Editing a nanobody against a hemerythrin-like protein

The starting design is a 126-residue nanobody that sits against the helices of its target, a hemerythrin-like domain-containing protein from Pseudomonadota. Every structure and binding effect described here is computed, not measured.

Target: MDQTHNEFISLVNQLAESERDNFIRLFEQLVRHTHAHFESEGQLMELYRFPAIREHMDEHQRVLGELDRFAEKVARGSLAMGRDYVTNHLPGWFDLHARTMDSALAAHLKLHGNR

Starting nanobody: DVQLVESGGGLVQAGGSLRVSCAASGRIFYIRAMGWFRQAPGKEREFVAAIKWDSGSTYYADSVKGRFTISRDSAKNTVYLQMNSLKPEDTAVYYCAAAGFILSSSVYRLDAYKYWGQGTQVTVSS

In silico complex, binder last:
């Protein structure tokens, strides 16, 4: 979780400073990384029976749907909406999501880790 | 993990029809596309058809366009390939494939698909 979170942050930072061709490549890389990351989080949530699993997975689907749509446009060379999303929307969502997941994991481990 | 199980293969005469199915099970929540590939003896595996899960958009190889129809049943997590007007050159093992992330421009590529079934034999006799 921590390494994949760091990789996400690194990709977002690289995207913010990238020119056209690097942006197209990095955007696809970000989308692929995010898909893999959310799949791993879903696996973890099921394993530990996290509260509100369905709500978290629904948020995953919403974000992946947006990223998939932007990835199609970016692959065709239409960058503006994807750049706006990665620069102005995704980082704030990701930070809140990571804090929420970390809090839920910590609470769960507290209930089971003292045994 | 994701498991894909094909069924419905068999022997059919040229000009006939056959429907193959692929049922997905396991950790399928993040699957975003499913498709069909085929491999005849001595040939490389080739793209047949694909469907994107959310949009329902469909994609076909030129050699099957107009004859084959891919569809899905979201409630059963199953993809179908209806094959009409079959020709002897359609004889192959048909493989089901699934992917998480996939661009529309990449649906024909084998390396875009992470999960694969074991295949079902379709034989079209003259």
């Amino acid at each position: 979780m921590d390494q994949t979170h760091n990789e996400f942050i690194s990709l977002v930072n690289q995207l913010a400073e990238s020119e056209r061709d690097n942006f197209i490549r990095l955007f696809e890389q970000l989308v692929r990384h995010t898909h893999a990351h959310f799949e791993s989080e879903g696996q973890l949530m099921e394993l530990y029976r996290f509260p509100a699993i369905r709500e978290h997975m629904d948020e995953h689907q919403r974000v992946l749907g947006e990223l998939d749509r932007f990835a199609e446009k970016v692959a065709r060379g239409s960058l503006a909406m994807g750049r706006d999303y990665v620069t102005n929307h995704l980082p704030g969502w990701f930070d809140l999501h990571a804090r929420t997941m970390d809090s839920a994991l910590a609470a769960h481990l507290k209930l089971h880790g003292n045994r | 993990d994701v498991q894909l199980v094909e069924s419905g293969g068999g022997l059919v005469q040229a000009g006939g029809s056959l429907r193959v199915s692929c049922a997905a099970s396991g950790r399928i929540f993040y699957i975003r596309a499913m498709g069909w590939f085929r491999q005849a003896p001595g040939k490389e595996r080739e793209f047949v058809a694909a469907i994107k899960w959310d949009s329902g958009s469909t994609y076909y190889a030129d050699s099957v366009k107009g004859r084959f129809t891919i569809s899905r049943d979201s409630a059963k997590n199953t993809v179908y390939l209806q094959m009409n007007s079959l020709k002897p050159e359609d004889t192959a093992v048909y493989y089901c494939a699934a992917a998480g992330f996939i661009l529309s421009s990449s649906v024909y590529r084998l390396d875009a698909y992470k999960y694969w079934g074991q295949g079902t034999q379709v034989t079209v006799s003259s």

Numbering runs sequentially along each chain, without an antibody scheme. In the binder's CDR1 loop, R27 touches target Q43, F29 lies against target M57 and Q61, Y30 nestles between target F38 and H60, and binder R32 forms a salt bridge with target D68. In CDR2, K52 pairs with target E72. In CDR3, F101 and L103 meet the target around A71, S104 hydrogen-bonds to target E72, and K114 and Y115 engage target E39.

Each mutant is made from the best design so far and compared with it, and only improvements carry forward.

1. Q: Does binding survive A112E intact? A: Yes, and it is predicted to improve. The CDR3 alanine has no lasting contact with the target, while the longer, negatively charged glutamate reaches target R32. That new salt bridge probably explains the gain, and the edit is kept.

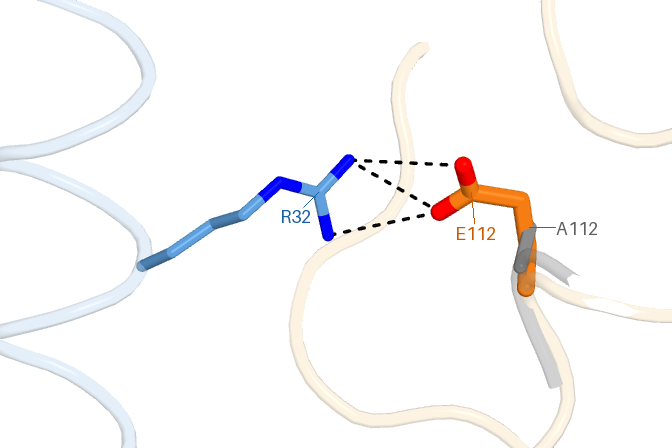
A112E beside target R32, with the old side chain in gray, the new one in orange and the target in blue. Each close-up shows one of several predicted models, with close polar atoms joined by dashes; a bond that most other predictions lack is treated as absent in the text.

2. Q: I only have budget for mutants that improve binding. Does K52N qualify? A: It doesn't; predicted binding goes down. The CDR2 lysine's salt bridge to target E72 disappears, and the shorter, neutral asparagine finds no steady partner. The charge pair appears to matter, and K52 stays.

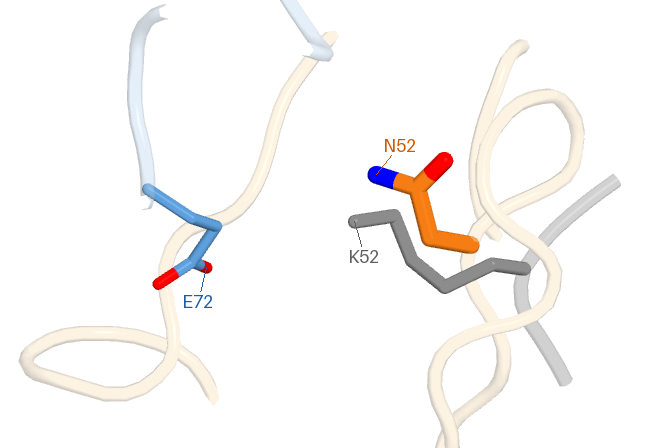
K52N, shown with target E72.

3. Q: What does R27L do to complex formation? A: It is predicted to favor it. In the best design so far, this CDR1 arginine pairs with target E39 and touches Q43. Leucine gives up the salt bridge but lies along target G42, Q43 and E46, suggesting that a snug fit is worth more here than the charge. L27 carries forward.

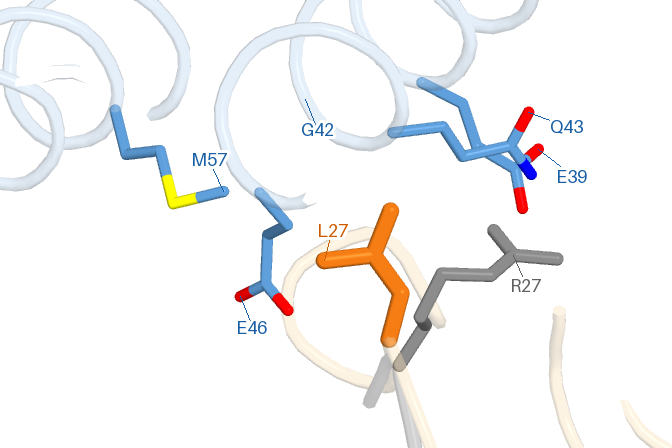
R27L among target E39, G42, Q43, E46 and M57.

4. Q: Does binding survive Y30D intact? A: No, it is predicted to weaken sharply. The CDR1 tyrosine fills a pocket lined by target F38, E39, G42, M57, H60 and L64, hydrogen-bonding to H60 and the F38 backbone. Aspartate loses all of this and puts a negative charge near target E39, probably adding repulsion to the cost of an empty pocket.

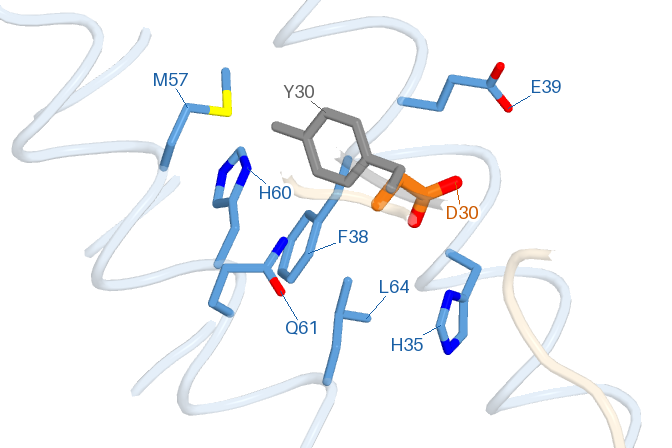
Y30D with target H35, F38, E39, M57, H60, Q61 and L64.

5. Q: If only better binders make the budget, does Y30I qualify? A: It doesn't; modelled binding falls. Isoleucine touches target E39 but loses the rest of the pocket and the tyrosine's hydrogen bonds. Being hydrophobic seems insufficient without the ring's reach and its hydroxyl.

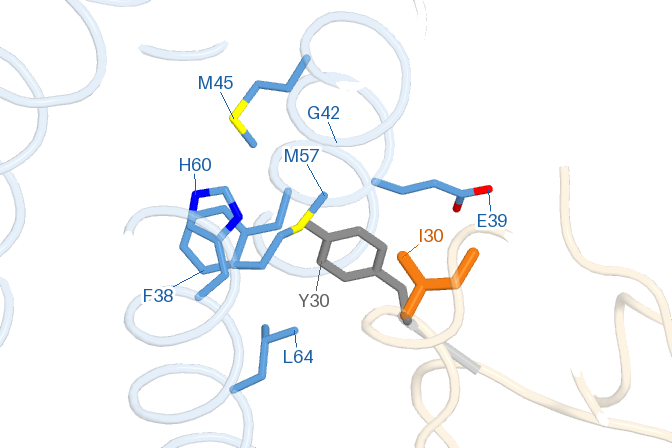
Y30I with surrounding target residues, including F38, E39 and H60.

6. Q: How does W53L affect complex formation? A: It is predicted to leave it about the same. Neither tryptophan nor leucine makes steady contact with the target from this CDR2 position, so there is apparently little to gain or lose. W53 stays.

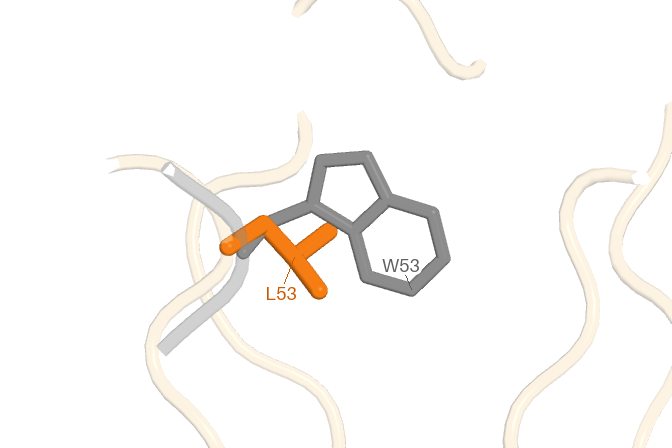
W53L, with no target residue near enough to draw.

7. Q: Does binding come through L103F intact? A: No, predicted binding drops steeply. The CDR3 leucine rests against target A71, E72 and A75, and phenylalanine trades E72 for target E28. Nearby, binder F101 loses target E28 and R32 and meets D68 instead. The larger ring may be crowding its neighbor out of position.

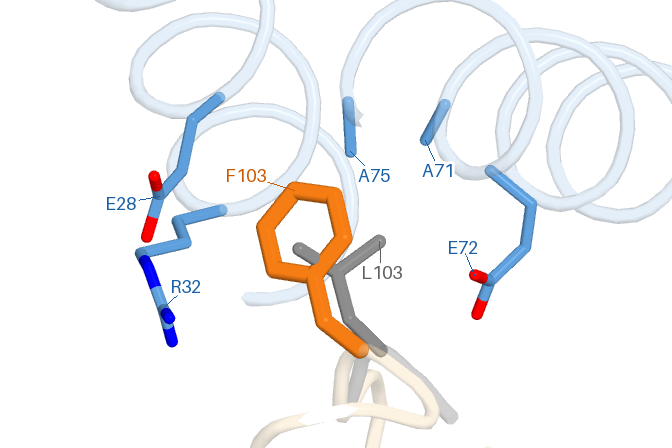
L103F with target E28, R32, A71, E72 and A75.

8. Q: My budget covers only gains in binding. Does F101L qualify? A: It doesn't; computed binding goes far down. This CDR3 ring spans target E28, V31, R32, H35 and A71. Leucine no longer reaches E28 or A71, and binder L103 also loses target E72 and A75. The broad ring probably both covers the patch and steadies the loop.

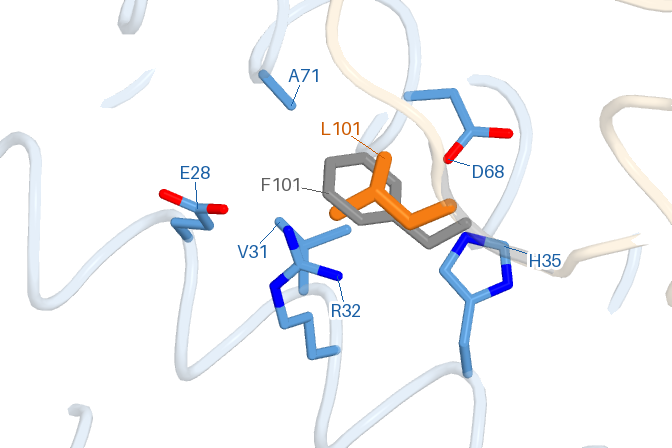
F101L with target E28, V31, R32, H35, D68 and A71.

9. Q: What should Y30T do to complex formation? A: It is predicted to disfavor it. Threonine keeps contact with target E39 alone. Like tyrosine it carries a hydroxyl, but its side chain is presumably too short to deliver that group to target H60 and F38 or to fill the pocket. Y30 stays.

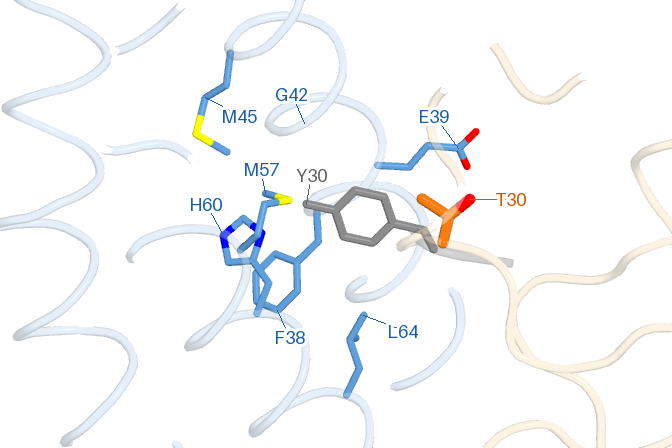
Y30T with target residues including F38, E39, M57 and H60.

10. Q: Does binding survive F29T intact? A: Yes, it is predicted to be essentially unchanged. Threonine keeps the CDR1 phenylalanine's contacts with target M57 and Q61, and a backbone hydrogen bond to Q61 forms. The ring looks dispensable, but without a gain the edit is not kept.

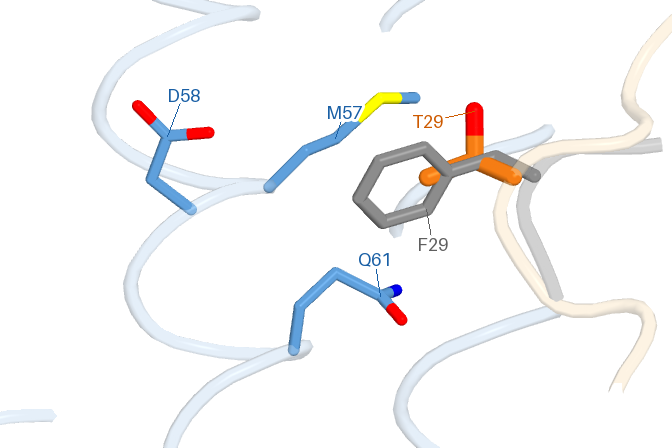
F29T beside target M57, D58 and Q61.

11. Q: With budget only for improved binding, does G100I qualify? A: It qualifies; predicted binding goes up. The CDR3 glycine only grazes target H35. Isoleucine settles against target H35, A36 and E39 and makes a backbone hydrogen bond to H35, while binder Y115 gains packing against E39. The branched side chain likely fills unused space and may stiffen the loop. I100 carries forward.

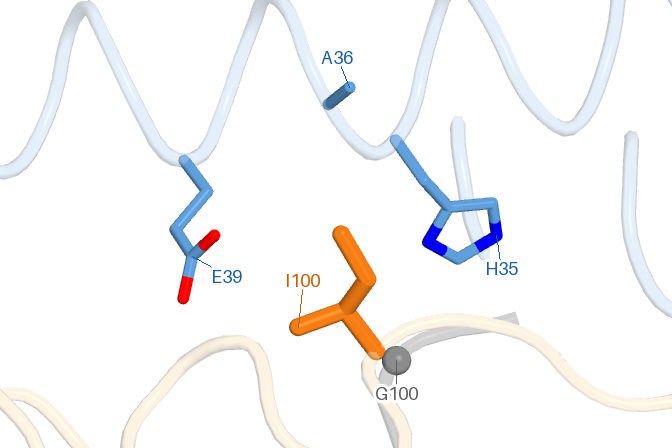
G100I with target H35, A36 and E39.

12. Q: What does F29R do to complex formation? A: It is predicted to make little difference. Arginine still touches target M57 and adds a salt bridge to D58 and a backbone hydrogen bond to Q61. However, packing against Q61 goes, as does binder Y30's hydrogen bond to the target F38 backbone. The gains and losses may cancel.

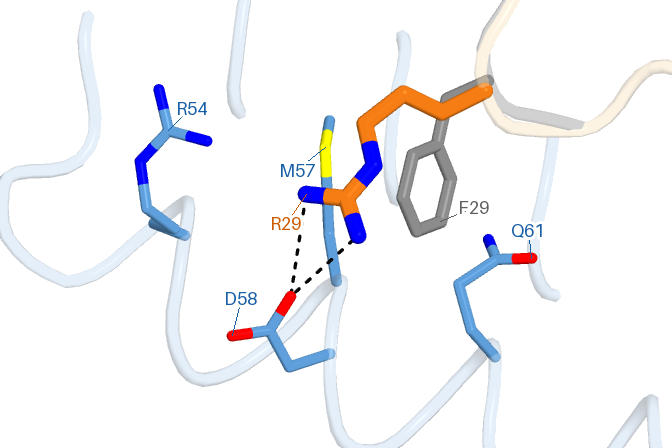
F29R with target R54, M57, D58 and Q61.

13. Q: Does binding hold up under S106K? A: Yes, modelled binding stays about level. The CDR3 serine has no steady target partner. Lysine forms a salt bridge with target E28 but also approaches the positive target R32, so repulsion plausibly offsets the attraction. S106 stays.

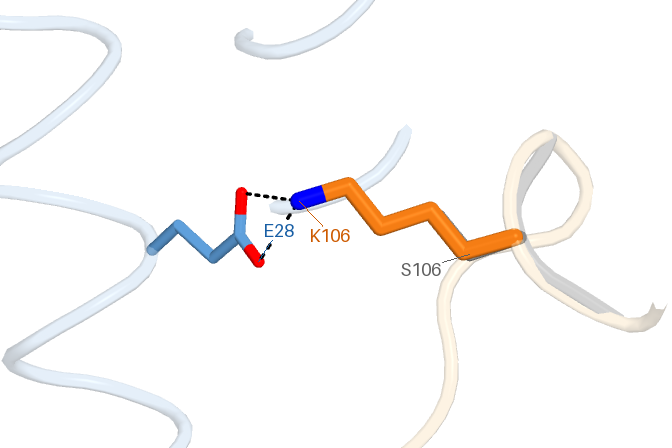
S106K beside target E28.

14. Q: I can only pay for stronger binding. Does I102N qualify? A: It doesn't; binding is predicted to decline. The CDR3 isoleucine merely brushes target E72, whereas asparagine contacts and hydrogen-bonds to target D68. But the salt bridges from binder R32 to D68 and binder K52 to E72 are lost. The new bond seems to come at the expense of more valuable ones.

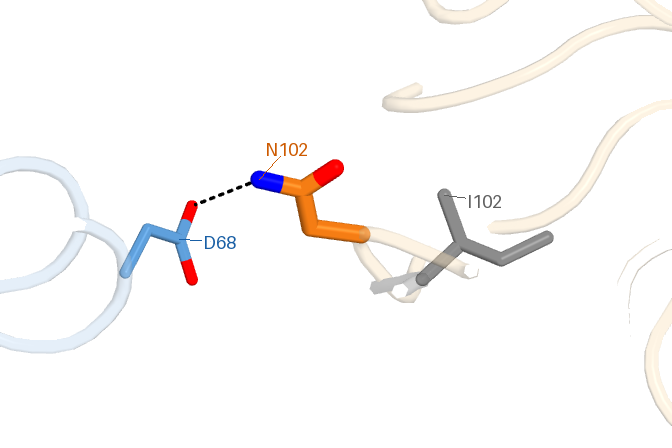
I102N beside target D68.

15. Q: How does D54N affect complex formation? A: It is predicted to leave it largely unaffected. Aspartate and asparagine both just skim target Q61 from CDR2, so the charge probably contributes little to the interface. Binder D54 stays.

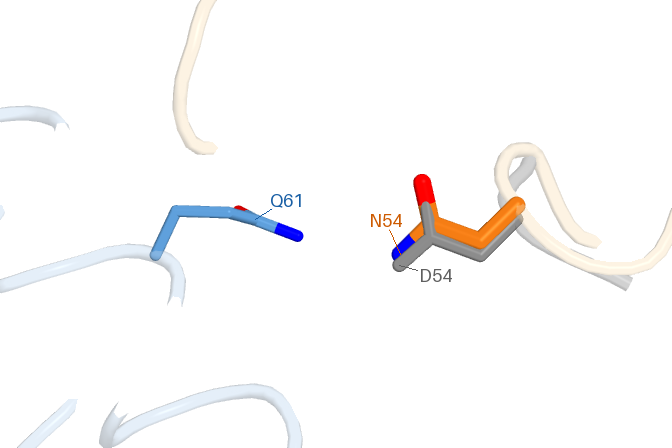
D54N, shown with target Q61.

16. Q: Does binding survive F29Y intact? A: Yes, intact, though with no predicted gain. Tyrosine preserves the contacts with target M57 and Q61, adding a hydrogen bond to D58 and a backbone one to Q61. These may do little more than replace bonds to water.

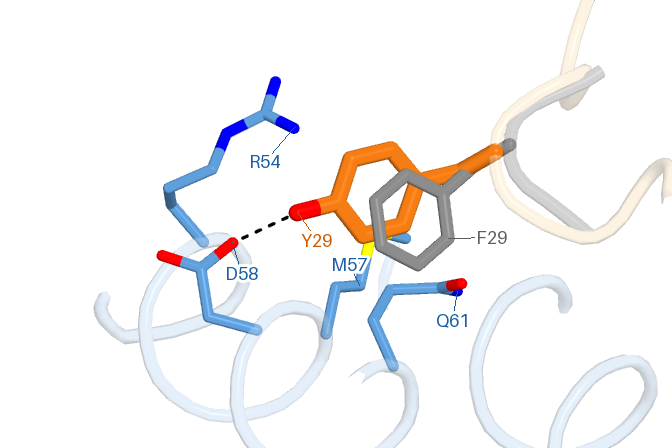
F29Y with target R54, M57, D58 and Q61.

17. Q: On a budget reserved for better binding, does F29I qualify? A: It doesn't; predicted binding is flat. Isoleucine lies against target M57 and Q61 just as phenylalanine does. Together with threonine, arginine and tyrosine, it suggests that this position needs no particular shape.

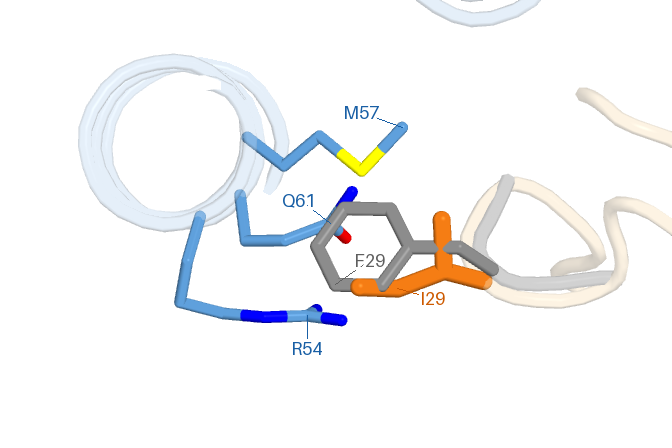
F29I with target R54, M57 and Q61.

The best design overall is R27L/G100I/A112E. It is predicted to bind far better than the starting nanobody, and its interface is modelled with confidence.

Final nanobody: DVQLVESGGGLVQAGGSLRVSCAASGLIFYIRAMGWFRQAPGKEREFVAAIKWDSGSTYYADSVKGRFTISRDSAKNTVYLQMNSLKPEDTAVYYCAAAIFILSSSVYRLDEYKYWGQGTQVTVSS

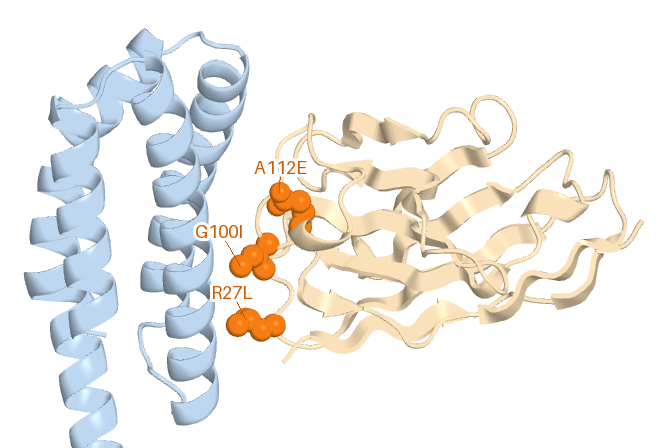
The whole final complex, with the target in pale blue, the binder in pale orange and the R27L/G100I/A112E side chains as orange spheres.

So what does this target want from a binder? The predictions favor a tyrosine at binder position 30, filling the pocket by target F38 and H60, with phenylalanine at 101 and leucine at 103 side by side around target A71. They favor aliphatic side chains against the helix running from target H35 to E46: leucine at 27 and isoleucine at 100. Around that packing, they favor matched charges, with binder K52 facing target E72, binder E112 facing target R32 and probably binder R32 facing target D68.

Binder position 29 tolerates varied side chains, and the edits tried at 53, 54 and 106 change little. The predictions argue against shortening Y30, especially to an acid near target E39, and against shrinking F101, enlarging L103, or adding a polar contact at 102 that costs existing salt bridges.